Mutational analysis of a minibinder against a GFA family protein

The site on this GFA family protein posed a mixed chemical problem. Built largely from loops, it presented aromatic and proline rings among serines, backbone groups and charges of both signs, so a binder had to cover nonpolar surface without stranding polar groups.

Target sequence: MIKGGCLCGATRYEIGAEPRFTSYCHCEDCRKASGAPVVAWTFFPAGTLRWSHGEPKLLKFAGRERTFCPECGSPLSFFDPSFPSEYEVTTCSLDDPGLMPPHDHTWVEDRLSWFEVADTLPRHARYTG

Starting sequence of the 93-residue binder: GLGELMKEVAALEEERKDYQATDLALGAEMTKIRAAVLANGTEANLQAEADQAAIYGAHRKEVMRLREVLSKKQDNPAYRKKKKELEAEEANQ

Structure prediction before any mutation:
């Protein structure tokens, strides 16, 4: 059972599946939703997350769904209906964020010019292929 | 013109529904293969998992391509205006 949650402890989740993939996203939406220059996301099979404590707030925006803690604002999950078989959690909201290190970078065409990650992982202009 | 654009977008939206069904089918297959790997990590089961991951990667690439094409066509100002008009009419019924 993989576990995670927000900064303040008011919103927590449990995941009953192995992760599929972890990716950095540089897109503007992720930056604005988090206040960070990049966000790491860990992907899981759909239907495997339950909220074990509290309830997140849901934002429906641009045809996608984001959750965050209503008390502290920590961004927690993301769902894109184009990929109904999966969902994502912010890697850093996992209790063990080292569980699955990032495999690649997405949306590097949106990256901030003053921000670089010192690795040799594949870079995709937009989405992972 | 606008009429042709409306038809093109509708056809692509139908194609998008097909990809969503494919995504669910591929997701179900990934779950079965993962269960087999967890039960018995044979070389054959590990290879099947790697093969399925590649199949899903190709699917993801096609979904993203379709989204890009749709986004560009739907960004047309005449299209956006017509869609707003149609949505307002539906909301009033």
């Amino acid at each position: 059972m993989i576990k995670g949650g927000c900064l303040c402890g008011a919103t927590r989740y449990e995941i009953g599946a192995e992760p599929r993939f972890t990716s950095y996203c540089h897109c503007e939406d992720c930056r604005k939703a988090s206040g960070a220059p990049v966000v790491a996301w860990t992907f899981f099979p759909a239907g495997t997350l339950r909220w074990s404590h509290g309830e997140p707030k849901l934002l429906k925006f641009a045809g996608r769904e984001r959750t965050f803690c209503p008390e502290c604002g920590s961004p927690l999950s993301f769902f894109d209906p184009s990929f109904p078989s999966e969902y994502e959690v912010t890697t850093c909201s996992l209790d063990d964020p080292g569980l699955m290190p990032p495999h690649d970078h997405t949306w590097v065409e949106d990256r901030l010019s003053w921000f670089e990650v010192a690795d040799t992982l594949p870079r995709h202009a937009r989405y992972t292929g | 013109g606008l009429g042709e654009l409306m038809k093109e977008v509708a056809a692509l939206e139908e194609e998008r529904k097909d990809y969503q069904a494919t995504d669910l089918a591929l997701g179900a297959e990934m779950t079965k293969i993962r269960a087999a790997v967890l039960a018995n990590g044979t070389e054959a089961n590990l290879q099947a998992e790697a093969d399925q991951a590649a199949i899903y990667g190709a699917h993801r690439k096609e979904v993203m391509r379709l989204r890009e094409v749709l986004s560009k066509k739907q960004d047309n100002p005449a299209y956006r205006k017509k869609k707003k008009e149609l949505e307002a009419e539906e909301a009033n019924q």

Nothing was measured in the laboratory: all structures and outcomes were computed. Below, the target's residues are marked as such, and all others belong to the binder.

In the starting model, Gln20, Asp23 and Leu24 of helix 1 met the target loop from Pro81 to Ser85. From helix 2, Arg60, Val63 and Met64 surrounded target Phe83, while Arg60, Arg67 and Glu68 formed salt bridges with target Glu86, Asp80 and Arg126, respectively. Each mutant was made from the running best, initially this design.

1. The mutant with alanine in place of Met30 and proline in place of Arg67 was predicted to be a far worse binder than the running best. Met30 had rested against target Arg20, and Arg67 had bonded to target Asp80 and Ser82. No reliable pose emerged. Proline, lacking an amide hydrogen, may have disturbed helix 2, although the two effects could not be separated.

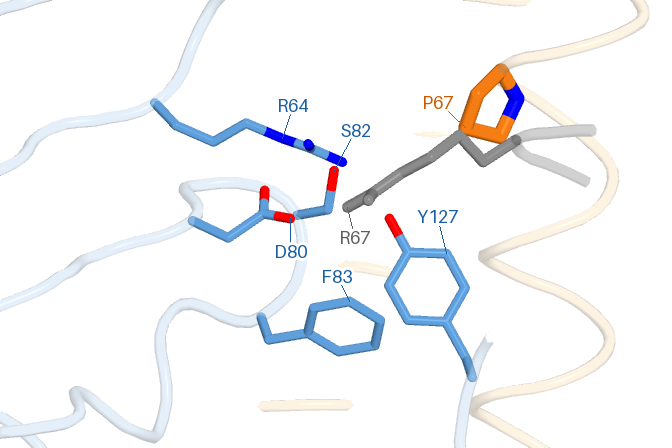
Proline (orange) is shown in place of Arg67 (gray), near target Arg64, Asp80 and Ser82 (blue). Dashes in these pictures mark polar contacts in a single prediction; a bond that most other predictions lack is treated as absent in the text.

2. With glutamine in place of Arg34 and alanine in place of Asp75, predicted target engagement improved. Arg34 in helix 1 had only grazed target Glu18, whereas glutamine hydrogen-bonded to the backbone of target Pro19, and Leu38 settled against target Glu18. A neutral amide may have suited the neighbourhood of target Arg20 better than a positive charge. Position 75 made no lasting contact in either form. Both mutations were carried forward.

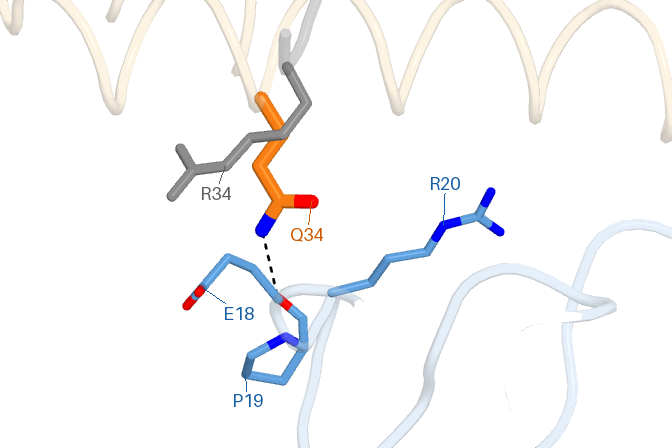
Glutamine is shown in place of Arg34, beside target Glu18, Pro19 and Arg20.

3. When given proline in place of Gly27 and phenylalanine in place of Leu38, the binder was expected to bind far less strongly. The Gly27 backbone had hydrogen-bonded to target Arg20. In an altered pose, proline lay against target Arg20 and Phe21 and bonded through its backbone to target His103, while position 38 lost target Glu18. Proline plausibly distorted helix 1.

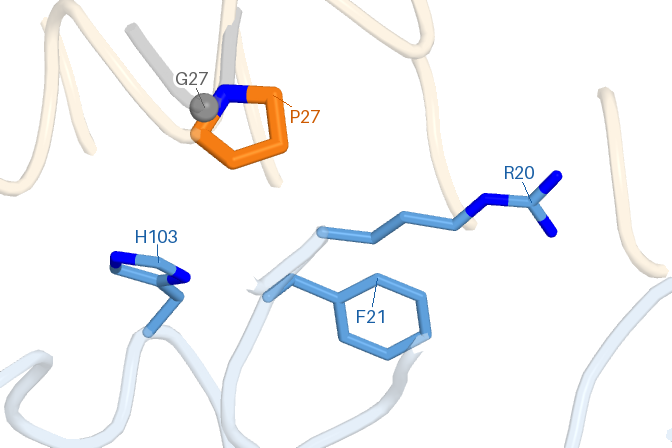
Proline is shown in place of Gly27 near target Arg20, Phe21 and His103, with the earlier binder overlaid on the new pose.

4. The computed verdict on arginine in place of Gln20 and isoleucine in place of Asp23 was much weaker binding. Gln20 had hydrogen-bonded to the backbone of target Pro81, and Asp23 to both the backbone and side chain of target Ser85. The mutant could not be placed confidently. Isoleucine's side chain cannot accept hydrogen bonds, and arginine may have been too long.

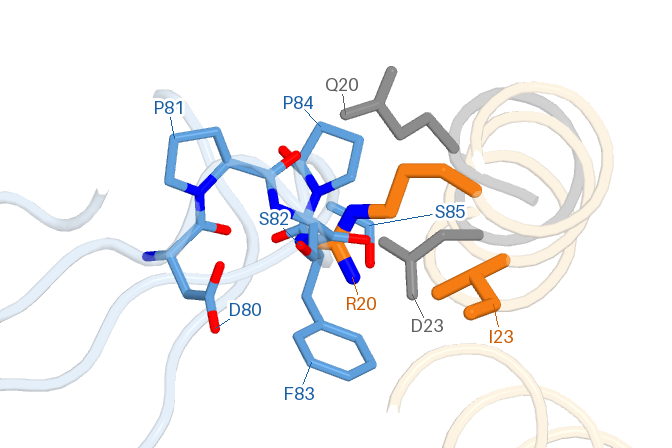
Arginine and isoleucine are shown in place of Gln20 and Asp23, overlaid on the earlier pose beside target Asp80 to Ser85.

5. Against the running best, valine in place of Met30 with tryptophan in place of Glu68 lost on predicted binding. Valine scarcely reached target Arg20, which methionine had lain against. Tryptophan contacted target Trp107 and Arg126 but gave up the salt bridge to the latter. Added packing, there and at Arg16, Gln20 and Arg60, apparently did not compensate.

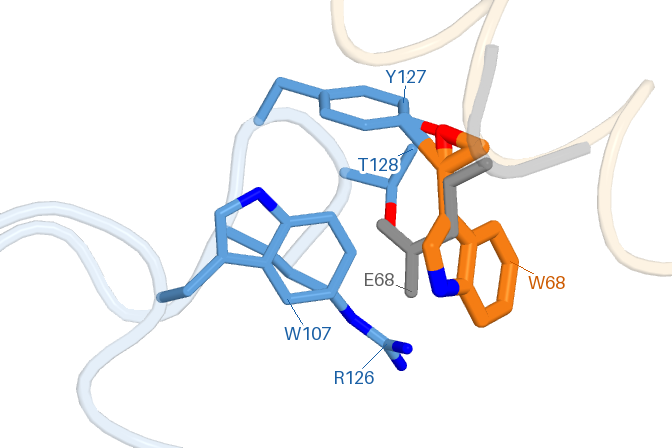
Tryptophan is shown in place of Glu68 near target Trp107 and Arg126, with the earlier binder overlaid on the new pose.

6. The mutant with glycine in place of Met30 and tryptophan in place of His59 was a worse binder in the prediction. Glycine lost the contact with target Arg20 and may have loosened helix 1. In helix 2, His59 had brushed target Phe83, but the larger tryptophan found no stable partner.

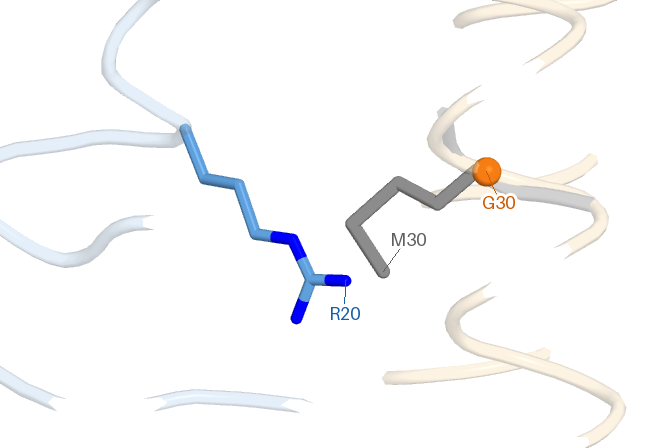
Glycine is shown in place of Met30, near target Arg20.

7. With histidine in place of Gln20 and threonine in place of Asp23, modelled engagement was sharply reduced. No dependable pose remained. Although both replacements were polar, they probably lacked the geometry with which the original pair had hydrogen-bonded to target Pro81 and Ser85.

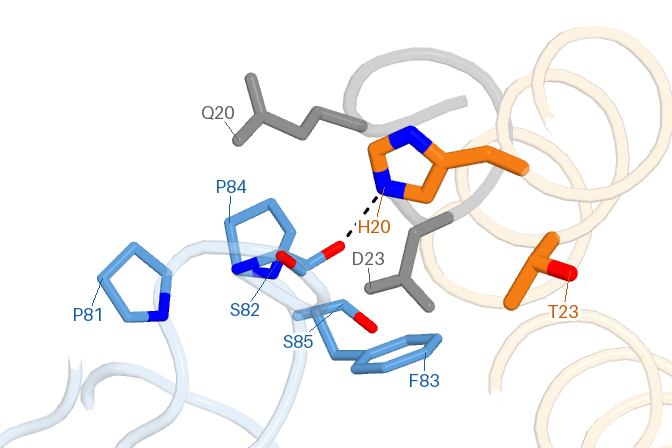
Histidine and threonine are shown in place of Gln20 and Asp23, beside target Pro81 to Ser85.

8. When given lysine in place of Ala25 and proline in place of Arg65, the binder was expected to bind far more strongly. Neither original residue had held the target, lysine did not either, and proline only skimmed target Tyr127. Elsewhere, Arg16, Tyr56 and Arg67 gained packing against target Ser82, Glu86 and Asp80, respectively, while Leu38 left target Glu18. Proline may have adjusted helix 2, but the contacts did not explain so large a gain. This mutant became the running best.

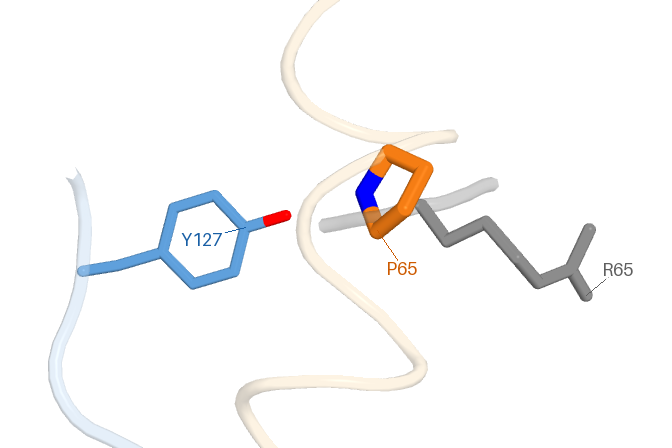
Proline is shown in place of Arg65, near target Tyr127.

9. The computed verdict on aspartate in place of Leu24 and lysine in place of Arg67 was greatly worsened binding. Leu24 had covered target Pro84 and Ser85, and Arg67 had paired with target Asp80; the mutant's placement was uncertain. Since lysine preserved the charge, a carboxylate facing the target's proline ring seemed the likelier cause, though neither mutation was tested alone.

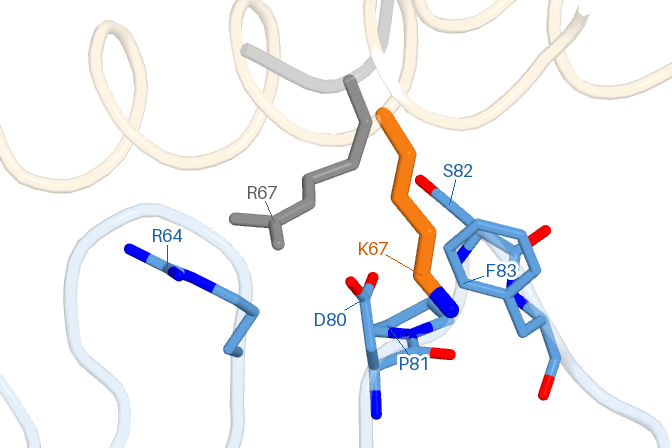
Lysine is shown in place of Arg67, overlaid on the earlier pose near target Arg64, Asp80 and Ser82.

10. Against the running best, glutamine in place of Arg16 with alanine in place of Glu90 lost on modelled binding. Glutamine in helix 1 kept the hydrogen bond and packing with target Ser82, and position 90 in helix 3 remained unengaged. The cost may have been indirect, since Glu68 lost its salt bridge to target Arg126, although Leu38 and Ala75 gained contacts.

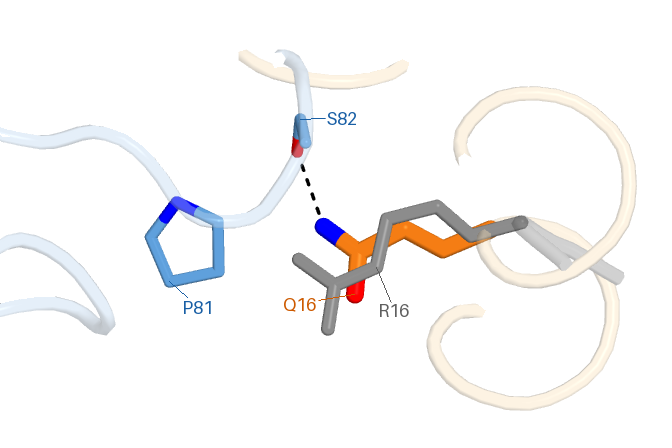
Glutamine is shown in place of Arg16, beside target Pro81 and Ser82.

11. The mutant with tryptophan in place of Leu24 and isoleucine in place of Met64 was predicted to be a much worse binder. Leu24 had fitted against target Pro84 and Ser85, and Met64 against target Phe83 and Tyr127. Both replacements were hydrophobic, yet no trustworthy pose formed, suggesting that added bulk or branching fitted poorly.

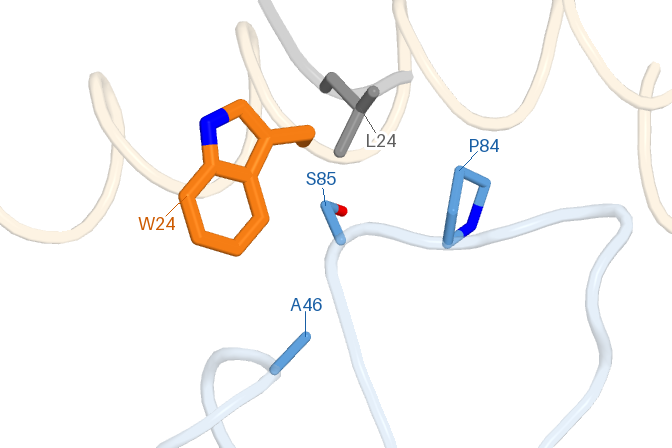
Tryptophan is shown in place of Leu24, overlaid on the earlier pose near target Ala46, Pro84 and Ser85.

12. With phenylalanine in place of Lys61 and histidine in place of Arg67, predicted engagement was reduced. Phenylalanine, like lysine, lay against target Tyr127 and Gly129. Histidine hydrogen-bonded to target Asp80 and Ser82 without the former salt bridge. Further along helix 2, Glu68 lost its packing with target Trp107, and Ser71 its hydrogen bond to the backbone of target Ala62, which may have contributed.

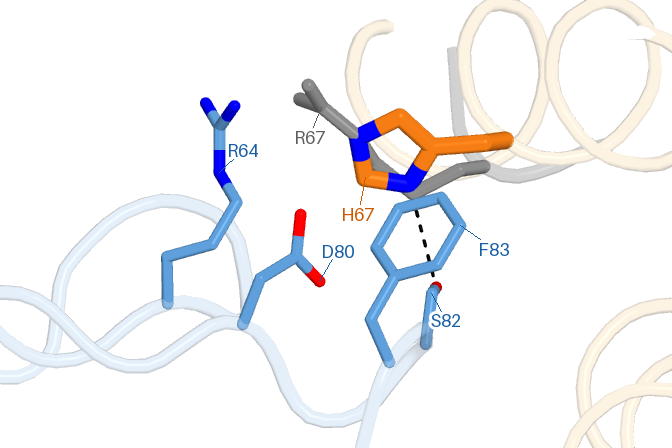
Histidine is shown in place of Arg67, near target Arg64, Asp80 and Ser82.

13. When given histidine in place of Arg67 and asparagine in place of Gln74, the binder was expected to bind less strongly. Histidine exchanged the salt bridge for hydrogen bonds to target Arg64, Asp80, Ser82 and Tyr127, while asparagine retained target Ala62 and added target Gly63. The same Glu68 and Ser71 contacts disappeared again, suggesting that histidine changed how helix 2 was seated.

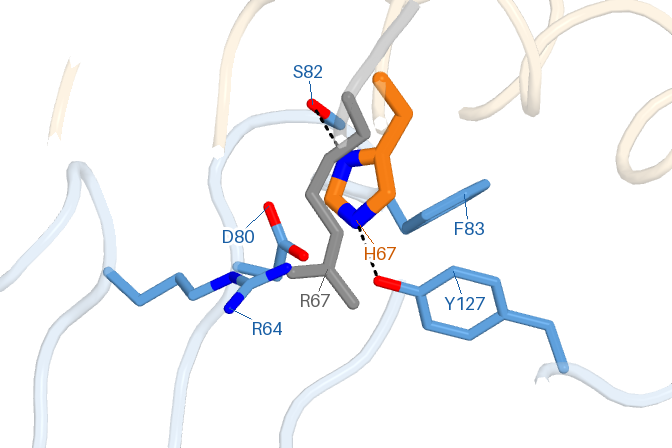
Histidine is shown in place of Arg67, among target Arg64, Asp80, Ser82 and Tyr127.

14. The computed verdict on aspartate in place of Gln34 and asparagine in place of Gly57 was roughly steady binding. Aspartate lost the bond to target Pro19, but asparagine in helix 2 met target Gly129 more fully than glycine had, and Thr31 gained a hydrogen bond to target Arg20. These changes may have cancelled out, and the running best was retained.

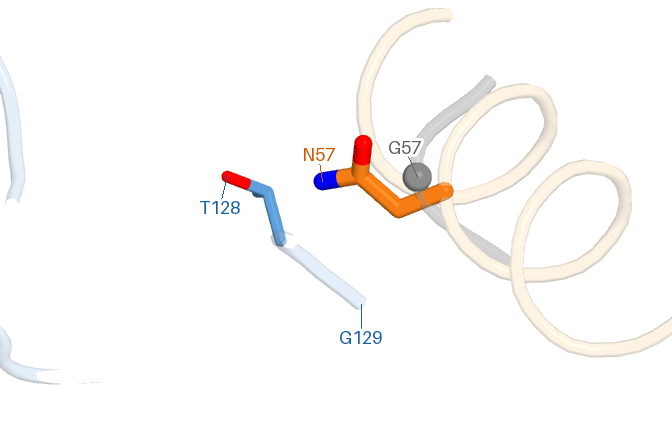
Asparagine is shown in place of Gly57, beside target Thr128 and Gly129.

15. Against the running best, methionine in place of Ser71 with tryptophan in place of Gln74 lost on predicted binding. Methionine leaned on target Arg64 instead of hydrogen-bonding to target Ala62, tryptophan extended the packing from target Ala62 to Gly63, and Arg67 lost its packing against target Asp80. Bulk seemed a poor substitute for polar side chains at this loop.

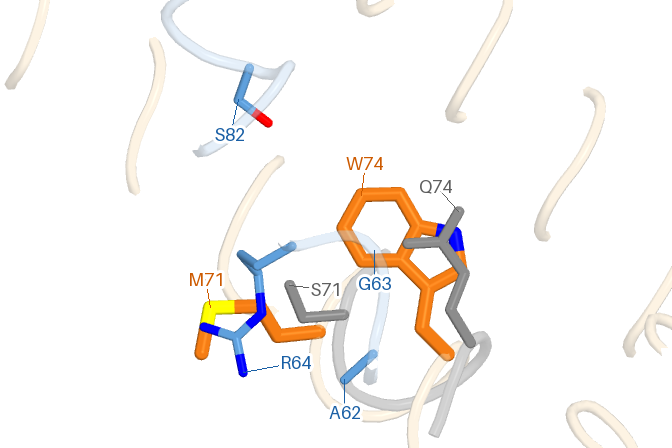
Methionine and tryptophan are shown in place of Ser71 and Gln74, near target Ala62, Gly63 and Arg64.

16. The mutant with lysine in place of Arg16 and valine in place of Arg67 was predicted to be about as good a binder as the running best. Lysine preserved the contacts with target Ser82. Valine rested on target Ser82 and Phe83, giving up the salt bridge to target Asp80 but also removing a positive charge beside target Arg64, perhaps an even trade. Neither mutation was kept.

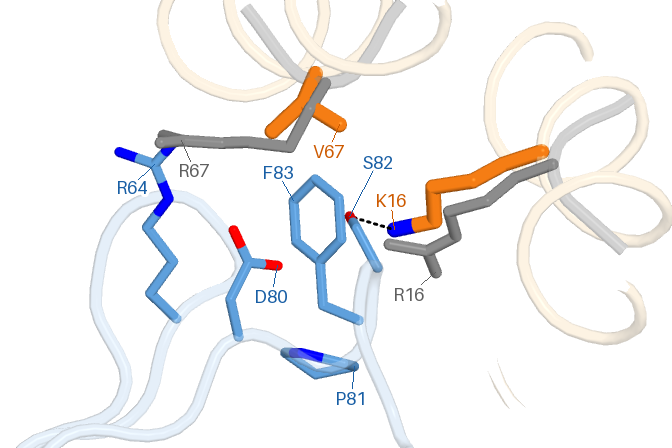
Lysine and valine are shown in place of Arg16 and Arg67, near target Arg64, Asp80, Ser82 and Phe83.

17. With tryptophan in place of Asp23 and asparagine in place of Leu24, modelled engagement fell steeply. No convincing pose was found. The mutations removed both the carboxylate that had held target Ser85 and the nonpolar cover over target Pro84, probably undoing the grip of helix 1.

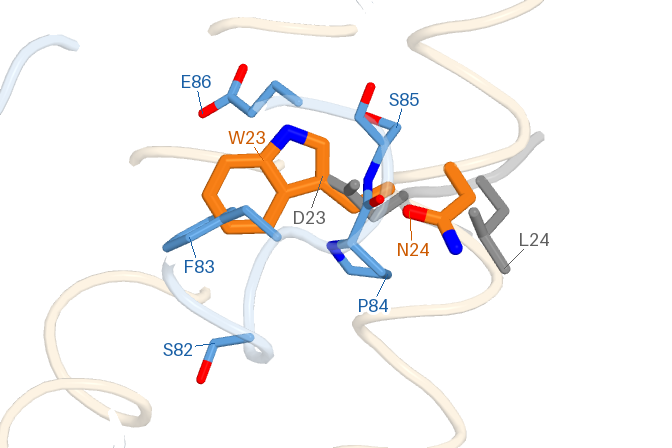
Tryptophan and asparagine are shown in place of Asp23 and Leu24, overlaid on the earlier pose beside target Ser82 to Glu86.

18. When given serine in place of Gln34 and asparagine in place of Val63, the binder was expected to bind far less strongly. Serine lost the bond to target Pro19, while asparagine still touched target Phe83. Because losing that bond had been tolerated in mutant 14, a polar amide against the aromatic ring was the more plausible cause.

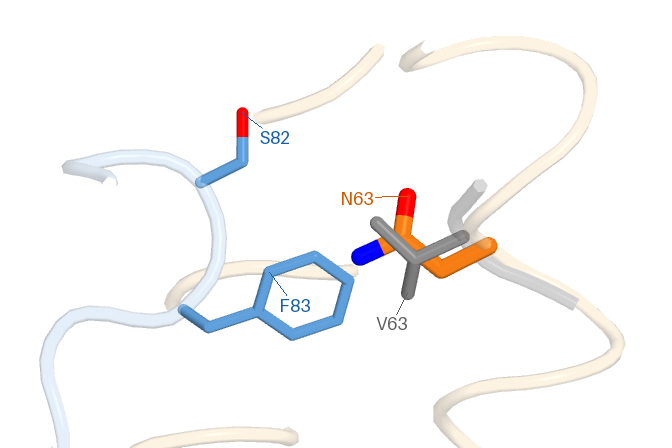
Asparagine is shown in place of Val63, beside target Ser82 and Phe83.

Mutant 8 ranked best overall, with predicted binding far above that of the start. It carried lysine in place of Ala25, glutamine in place of Arg34, proline in place of Arg65 and alanine in place of Asp75.

Final sequence: GLGELMKEVAALEEERKDYQATDLKLGAEMTKIQAAVLANGTEANLQAEADQAAIYGAHRKEVMPLREVLSKKQANPAYRKKKKELEAEEANQ

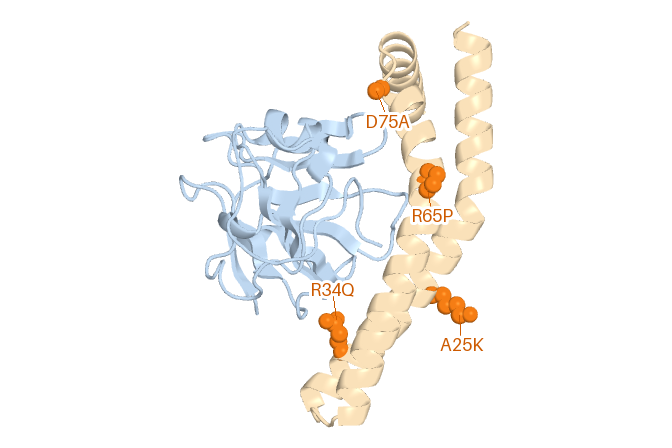
The final complex is shown with the target in pale blue, the binder in pale orange and side chains differing from the start as orange spheres.

Although paired mutations left individual roles inferred, the predictions favored a close fit around the target loop from Pro81 to Ser85. Gln20 and Asp23 supplied an amide and a carboxylate for hydrogen bonding, Leu24 gave moderately sized nonpolar cover to target Pro84, and hydrophobic Val63 and Met64 enclosed target Phe83 alongside the untested Arg60. Around this core, they favored a long side chain at position 30, glutamate at 68 facing target Arg126, and a small hydrogen-bond donor at 71. Position 67 accommodated arginine or valine, whereas both histidine mutants fared worse. The predictions disfavored replacing Gln20 and Asp23, making position 24 or 63 polar, and trading the polar bonds at 68 and 71 for bulk. Proline depended on its location, accompanying large predicted losses at 27 and 67 but a large gain at 65.